Substitutions in a minibinder against a carboxymuconolactone decarboxylase family protein

Target, a carboxymuconolactone decarboxylase family protein from Chloroflexia: MSLRIDYTKSQQAIYRAMGGVGKAIKDTGLELSLIELVNIRASQINGCAYCLSLHIPDALKTGITQEQIDLVSAWEECGDLFTDREQAALRWTEHNTCIADTGHDDEAWAAVTAVFSEDEAMALTWAIAAINTWNRIAVPMRRPIRRVGA

Starting binder: GVLEGLSDEQKYDFLEDALFEVVIDNPESQHYIENVFDILEEFYELAKEGDDLEEIVNNVKDEDAKEVGRKLLKYEKEGKLEELAEKARRR

Predicted starting complex, target first:
Amino acid sequence: MSLRIDYTKSQQAIYRAMGGVGKAIKDTGLELSLIELVNIRASQINGCAYCLSLHIPDALKTGITQEQIDLVSAWEECGDLFTDREQAALRWTEHNTCIADTGHDDEAWAAVTAVFSEDEAMALTWAIAAINTWNRIAVPMRRPIRRVGA
Amino acid sequence: GVLEGLSDEQKYDFLEDALFEVVIDNPESQHYIENVFDILEEFYELAKEGDDLEEIVNNVKDEDAKEVGRKLLKYEKEGKLEELAEKARRR
Repeated sequence: MSLRIDYTKSQQAIYRAMGGVGKAIKDTGLELSLIELVNIRASQINGCAYCLSLHIPDALKTGITQEQIDLVSAWEECGDLFTDREQAALRWTEHNTCIADTGHDDEAWAAVTAVFSEDEAMALTWAIAAINTWNRIAVPMRRPIRRVGA
Repeated sequence: GVLEGLSDEQKYDFLEDALFEVVIDNPESQHYIENVFDILEEFYELAKEGDDLEEIVNNVKDEDAKEVGRKLLKYEKEGKLEELAEKARRR
């Protein structure tokens, strides 16, 4: 698959600014493992193979297990394999990623506010928006996957 | 070395450009794009205290900073950082 435009070089100032967004999200103190689950789930929904090829190895470094990665697309059926915070974050990820189709019901928001503070909920919402932004760049530009061990 | 004669502000500009170039040029390092500013801040704090890039790389503590730093030293030895250093001197 050939890259349409190399967005790491064309309009590089914007690419660099997105790196800054990522730093700001990490600086909130939201769990890195949680952020990587968000990244994986949004990327699955949006079909971003490149983003999955980056975030799955990164998630494993945070202590997320291979079993969790294999099952995250079906997280609602997994019982306590995912914590209450992880379940709420995954529900919020699915709703916000599919925003044009789902609307926003009060149940998804109630799940977020039950386990996240206001600042944490805002950080989570930014993390979801950020990965969706990367998906919307990488997929249309046909960014090739990163092979394991490459 | 490439840092000699640079003010603190010029060192920051140089390090930002150099670290981004290393991250972008090396496919195995592109996942550091979200960490690059953390890496930059660590390098910059050390660069305020000295001009020797190898010494700075040897003293960074973050593992990602060490990996990127090793590539940065390779670029210095290959002469790839001179244009960026000249750019920083002009600004």

All structures and binding outcomes here are predictions from modelled complexes, not measurements.

Step 1. What happens to binding if the binder takes E16->P/D17->E/I33->L/F37->W? Prediction: it gets much weaker. In the starting design, our first incumbent, first-helix E16 and D17 form salt bridges with target R16. On the second helix, I33 rests on target Y15, and F37 on target G19, G20 and K23. The variant cannot be placed reliably. Proline removes a charge and may distort the helix, but no substitution is tested alone.

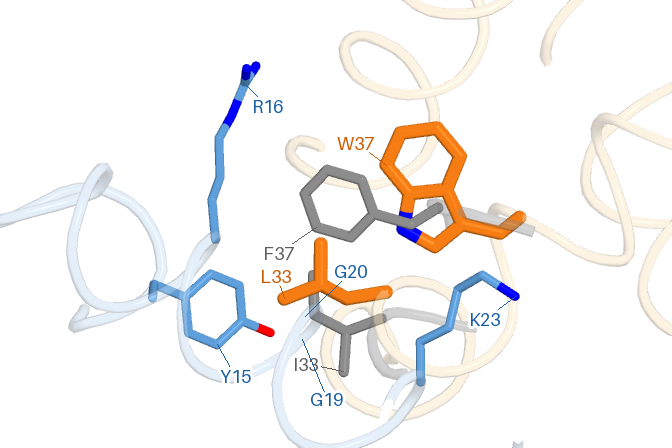
F37->W and I33->L near target Y15, G19, G20 and K23, with old side chains gray, new ones orange and target residues blue. Each close-up shows one of several predicted models, with close polar atoms joined by dashes; the description keeps to bonds found in a majority of the models.

Step 2. Would the I24->L/Q30->L/E34->H/F37->I variant be preferred over the incumbent? Prediction: no, the incumbent binds far better. Binder I24, on the first helix, lies against target T8, K9, Q12 and Y15, while loop residue Q30 and second-helix E34 only graze the target. The variant has no dependable pose; reshaping the packing at 24 and 37 is one possible cause.

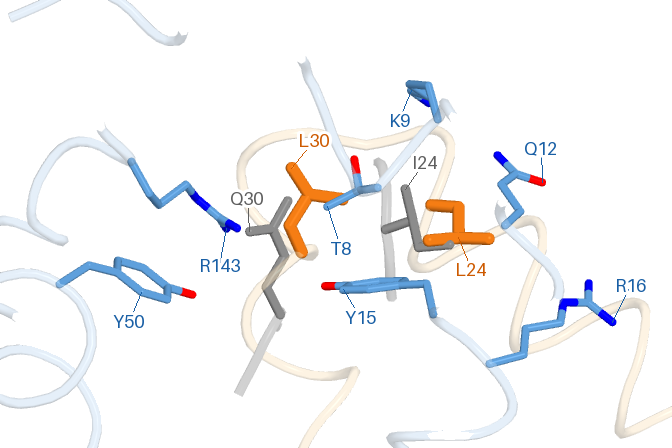
I24->L and Q30->L near target T8, K9, Q12, Y15, Y50 and R143.

Step 3. Does F20->W tighten or loosen the modelled complex? Prediction: it tightens it. On the binder's first helix, F20 lies against target R16, whereas tryptophan reaches both R16 and Y15. Its broader ring probably covers more of this surface, outweighing the contacts lost by binder I24, I33 and F37 with target K9, Y15 and G19, respectively. This variant becomes the incumbent.

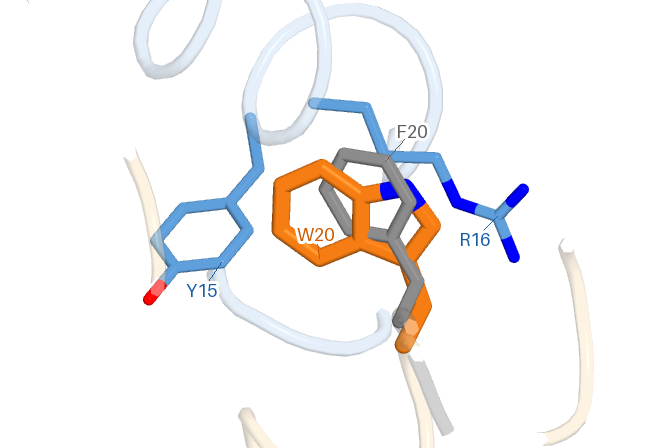
F20->W beside target Y15 and R16.

Step 4. Is complex formation favoured or disfavoured by W20->Y? Prediction: strongly disfavoured. Binder W20 spans target Y15 and R16, and tyrosine yields no credible binding geometry. Since the smaller phenylalanine did support a complex, ring size alone is no explanation; the hydroxyl may fit poorly here.

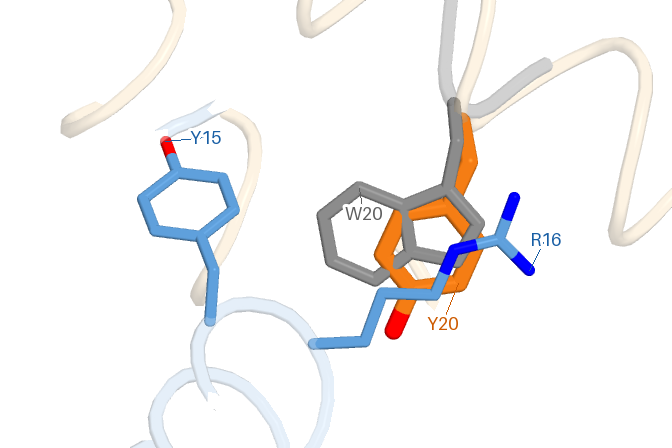
W20->Y beside target Y15 and R16.

Step 5. Following D38->I, how does the binder compare with the incumbent? Prediction: it binds much worse. Second-helix D38 forms a salt bridge with target K23, while isoleucine simply leans against that lysine. A branched hydrocarbon offers the charged tip no polar partner, which may account for the drop.

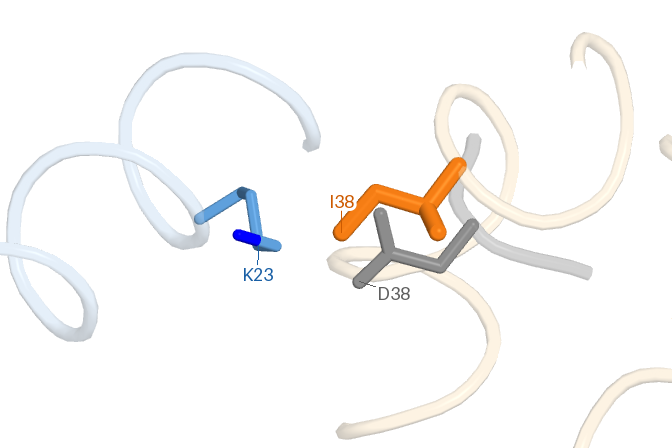
D38->I beside target K23.

Step 6. Is this a worse binder after Q30->V? Prediction: yes, it binds worse. In the incumbent, loop residue Q30 nestles against target L54 and H55. Valine, probably too short to reach, keeps no lasting contact. New contacts from binder Y32 to target E36 and D58, and from binder E34 to target K23, apparently do not compensate.

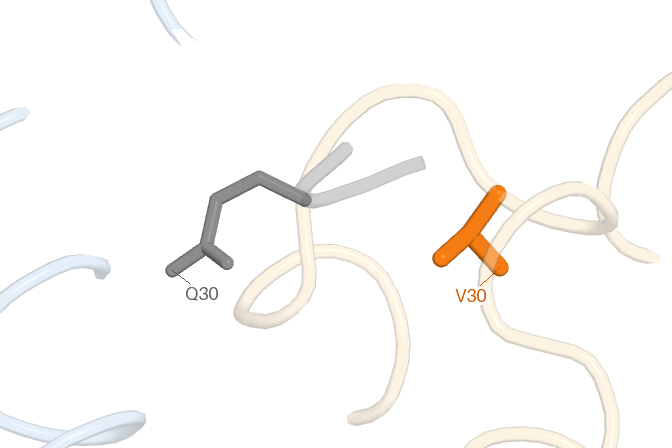
Q30->V, with the old binder laid onto the new pose and no target residue close enough to draw.

Step 7. What does H31->D do to binding? Prediction: binding gets weaker. Binder H31, in the same loop, only brushes target K26 and D58. Aspartate gains a salt bridge to target K61 but puts a negative charge near target D58. Repulsion plausibly outweighs that gain and the restored contact of binder I24 with target K9.

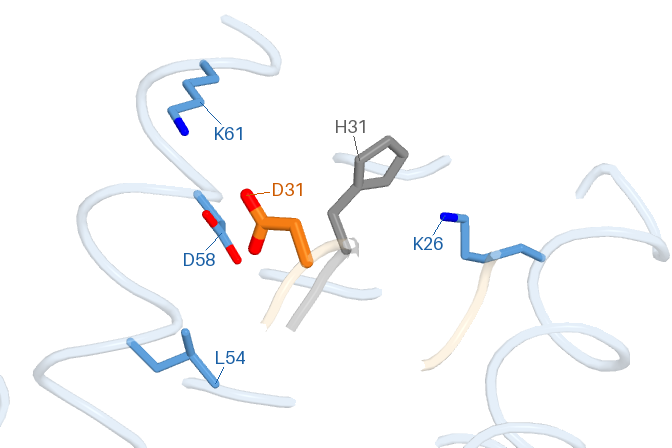
H31->D among target K26, L54, D58 and K61.

Step 8. Would the D17->S variant engage the target better than the incumbent? Prediction: no, the incumbent binds far better. Binder D17 pairs with target R16, and with serine the complex cannot be modelled convincingly. Short, neutral serine cannot form that salt bridge, suggesting that the charge matters even with binder E16 still present.

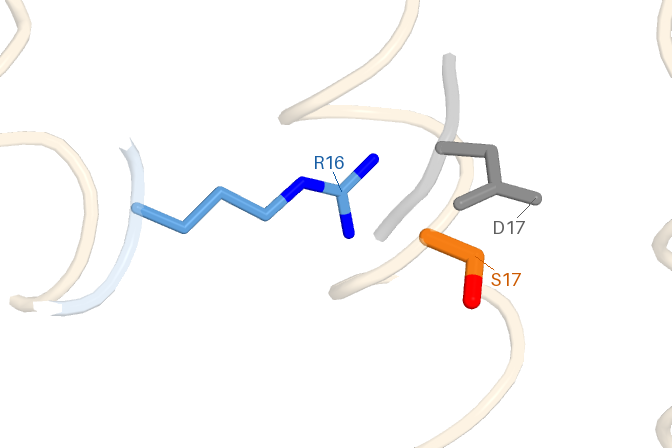
D17->S beside target R16.

Step 9. In the model, does W20->F/I24->E/V57->I/A85->R tighten or loosen the complex? Prediction: it loosens it greatly. No reliable pose emerges. Phenylalanine reverses the earlier gain at 20, and glutamate puts a charge where binder I24 meets target T8, Q12 and Y15. Binder V57 and A85, on the third and fifth helices, have no stable target contact. The individual effects cannot be separated.

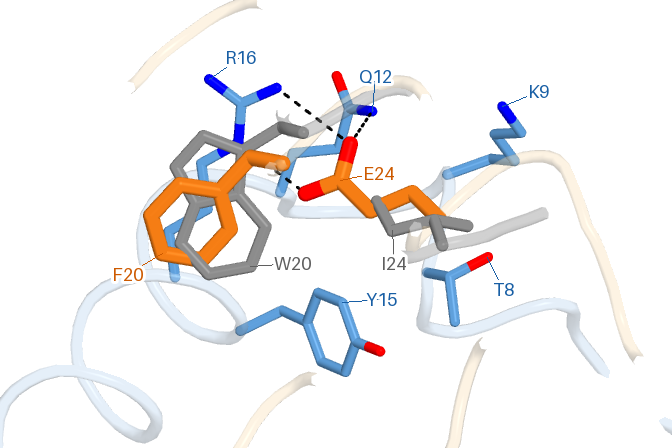
I24->E and W20->F near target T8, K9, Q12, Y15 and R16.

Step 10. Is complex formation favoured by D17->V/S29->E/H31->F/F37->Y? Prediction: it is heavily disfavoured. The variant's placement is uncertain. Valine removes an acid that pairs with target R16, and glutamate replaces a loop serine hydrogen-bonded to target D58, risking repulsion. Either could suffice, so little is learned about the new rings at 31 and 37.

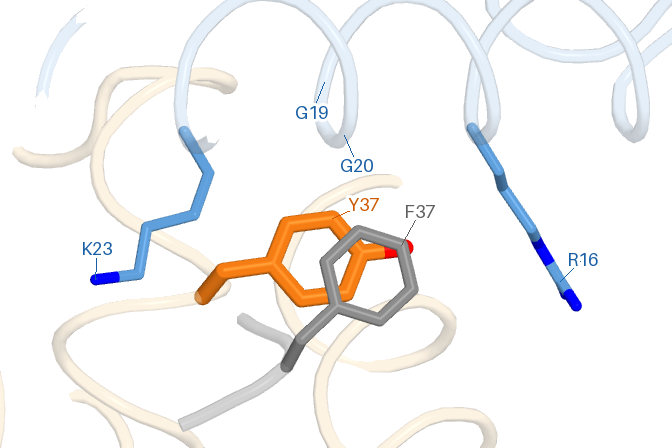
F37->Y near target R16, G19, G20 and K23.

Step 11. After I24->M/P27->G/E28->Q/E34->L, how does the binder compare with the incumbent? Prediction: it binds far worse. Binder I24 sits on target T8, Q12 and Y15, and E34 on target G22, while loop residues P27 and E28 skim target L54 and R146. The variant finds no convincing arrangement. Glycine may slacken the loop, but the contacts do not identify a cause.

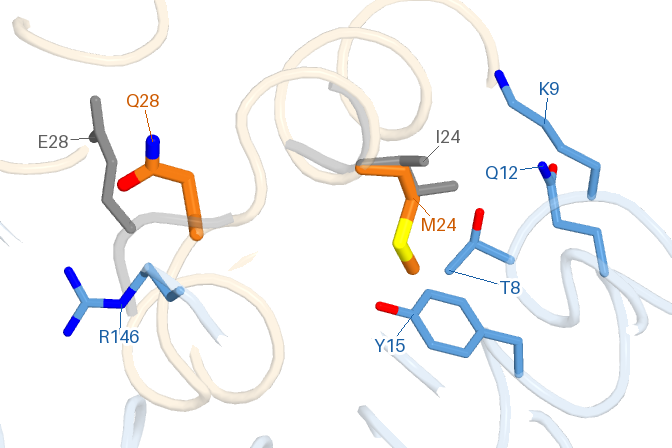
I24->M and E28->Q near target T8, Q12, Y15 and R146, with the variant laid onto the earlier design's pose.

Step 12. Is this a worse binder after I24->R/H31->Y/I33->E/D38->L? Prediction: yes, much worse. Charges replace two binder isoleucines near target Y15, a larger ring enters the loop, and leucine removes the salt bridge to target K23. No trustworthy pose results. The nonpolar residue at 38 recalls step 5, though any of these substitutions could contribute.

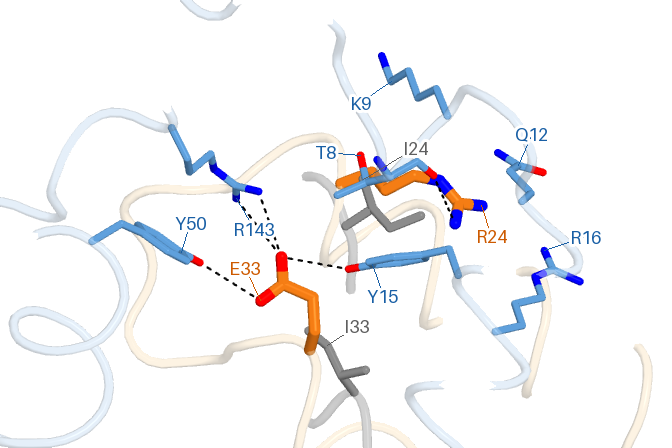
I24->R and I33->E near target T8, Q12, Y15 and R16.

Step 13. What happens to binding with E34->D/N35->D/F37->Y/D38->Q? Prediction: it improves greatly. Along the binder's second helix, D34 keeps the contact with target G22 and adds K26. D35 forms a salt bridge with target K26, where N35 had no consistent contact. Y37 retains target G20 but loses K23, and Q38 lies against that lysine in place of the salt bridge. In the loop, binder Q30 trades target L54 for a hydrogen bond to R143, while binder H31 settles on target L54 and hydrogen-bonds to D58. Better pairing around K26 and a better-seated loop may explain the gain, but no single substitution can be credited. All four enter the incumbent.

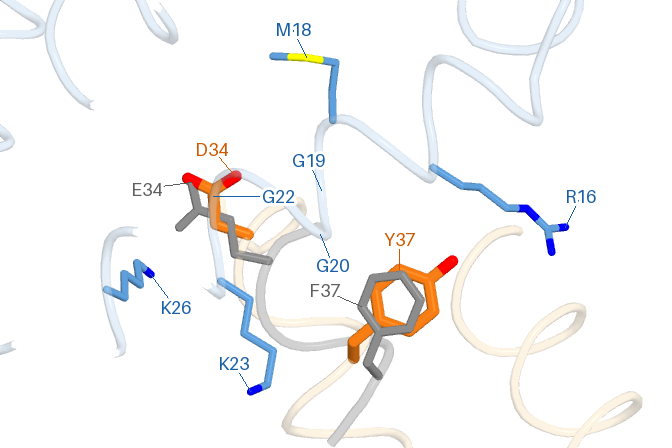
E34->D and F37->Y near target G19, G20, G22, K23 and K26.

Step 14. Would the W20->D variant be preferred over the incumbent? Prediction: no, the incumbent binds far better. Binder W20 now covers target Y15, R16 and G19, and aspartate leaves the pose unresolved. Although an acid could pair with arginine, it probably cannot replace the ring's broad packing surface.

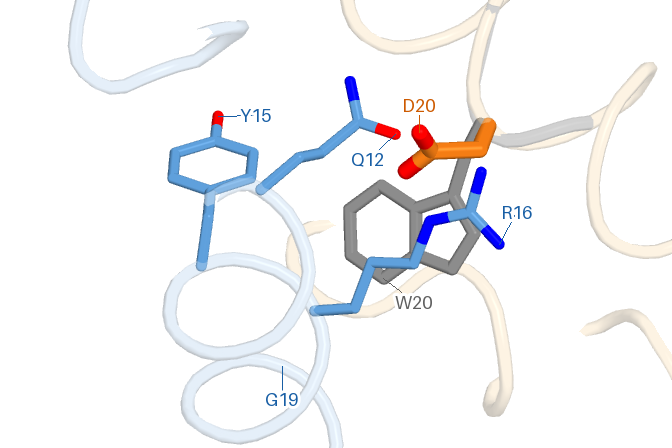
W20->D near target Y15, R16 and G19, with the variant laid onto the earlier design's pose.

Step 15. Does E16->D/I24->E/I33->M/Y37->W tighten or loosen the computed complex? Prediction: it loosens it sharply. The variant cannot be positioned with confidence. It shortens an acid paired with target R16, alters both isoleucines touching target Y15, and enlarges the ring over target G20. Which change matters most is unknown.

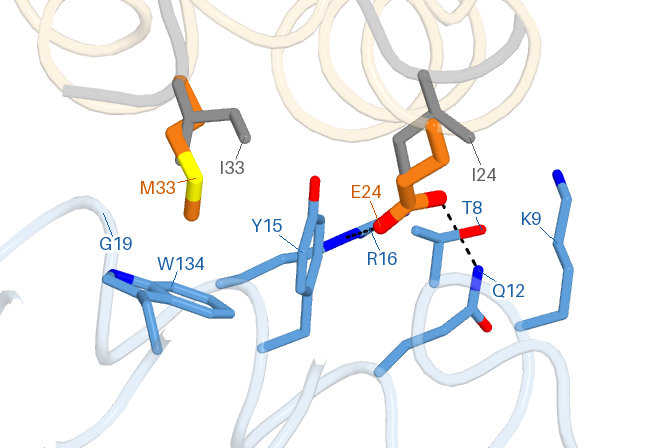
I24->E and I33->M near target T8, Y15, R16 and G19.

The best design carries F20->W/E34->D/N35->D/F37->Y/D38->Q and is predicted to bind far better than the start: GVLEGLSDEQKYDFLEDALWEVVIDNPESQHYIDDVYQILEEFYELAKEGDDLEEIVNNVKDEDAKEVGRKLLKYEKEGKLEELAEKARRR

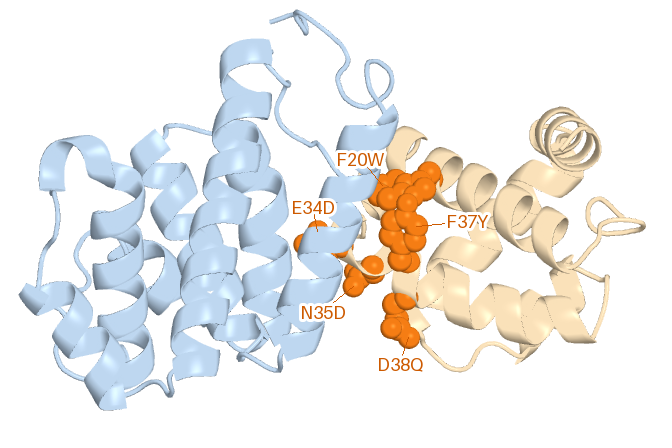
The final complex, target pale blue and binder pale orange, with side chains that differ from the start as orange spheres.

For this target, the predictions favour acids facing its basic residues: binder E16 and D17 at target R16, D25 at K9, and D35 at K26, with D17 the one tested alone. Over target Y15, R16 and G19, they favour tryptophan at binder position 20, ahead of phenylalanine and far ahead of tyrosine or aspartate. Binder I24 and I33 add nonpolar packing on target Y15, though they were changed only in combinations.

In the binder's loop, the favoured design uses polar side chains: Q30 hydrogen-bonds to target Y50 and R143, and H31 to D58, while the P27 backbone bonds to R146. On the second helix, D34, D35, Y37 and Q38 are favoured as a set, along target G20, G22, K23 and K26. The predictions argue against serine at binder position 17, valine at 30, an acid at 31 beside target D58, and isoleucine at 38, where a polar side chain seems to suit target K23 even without a charge.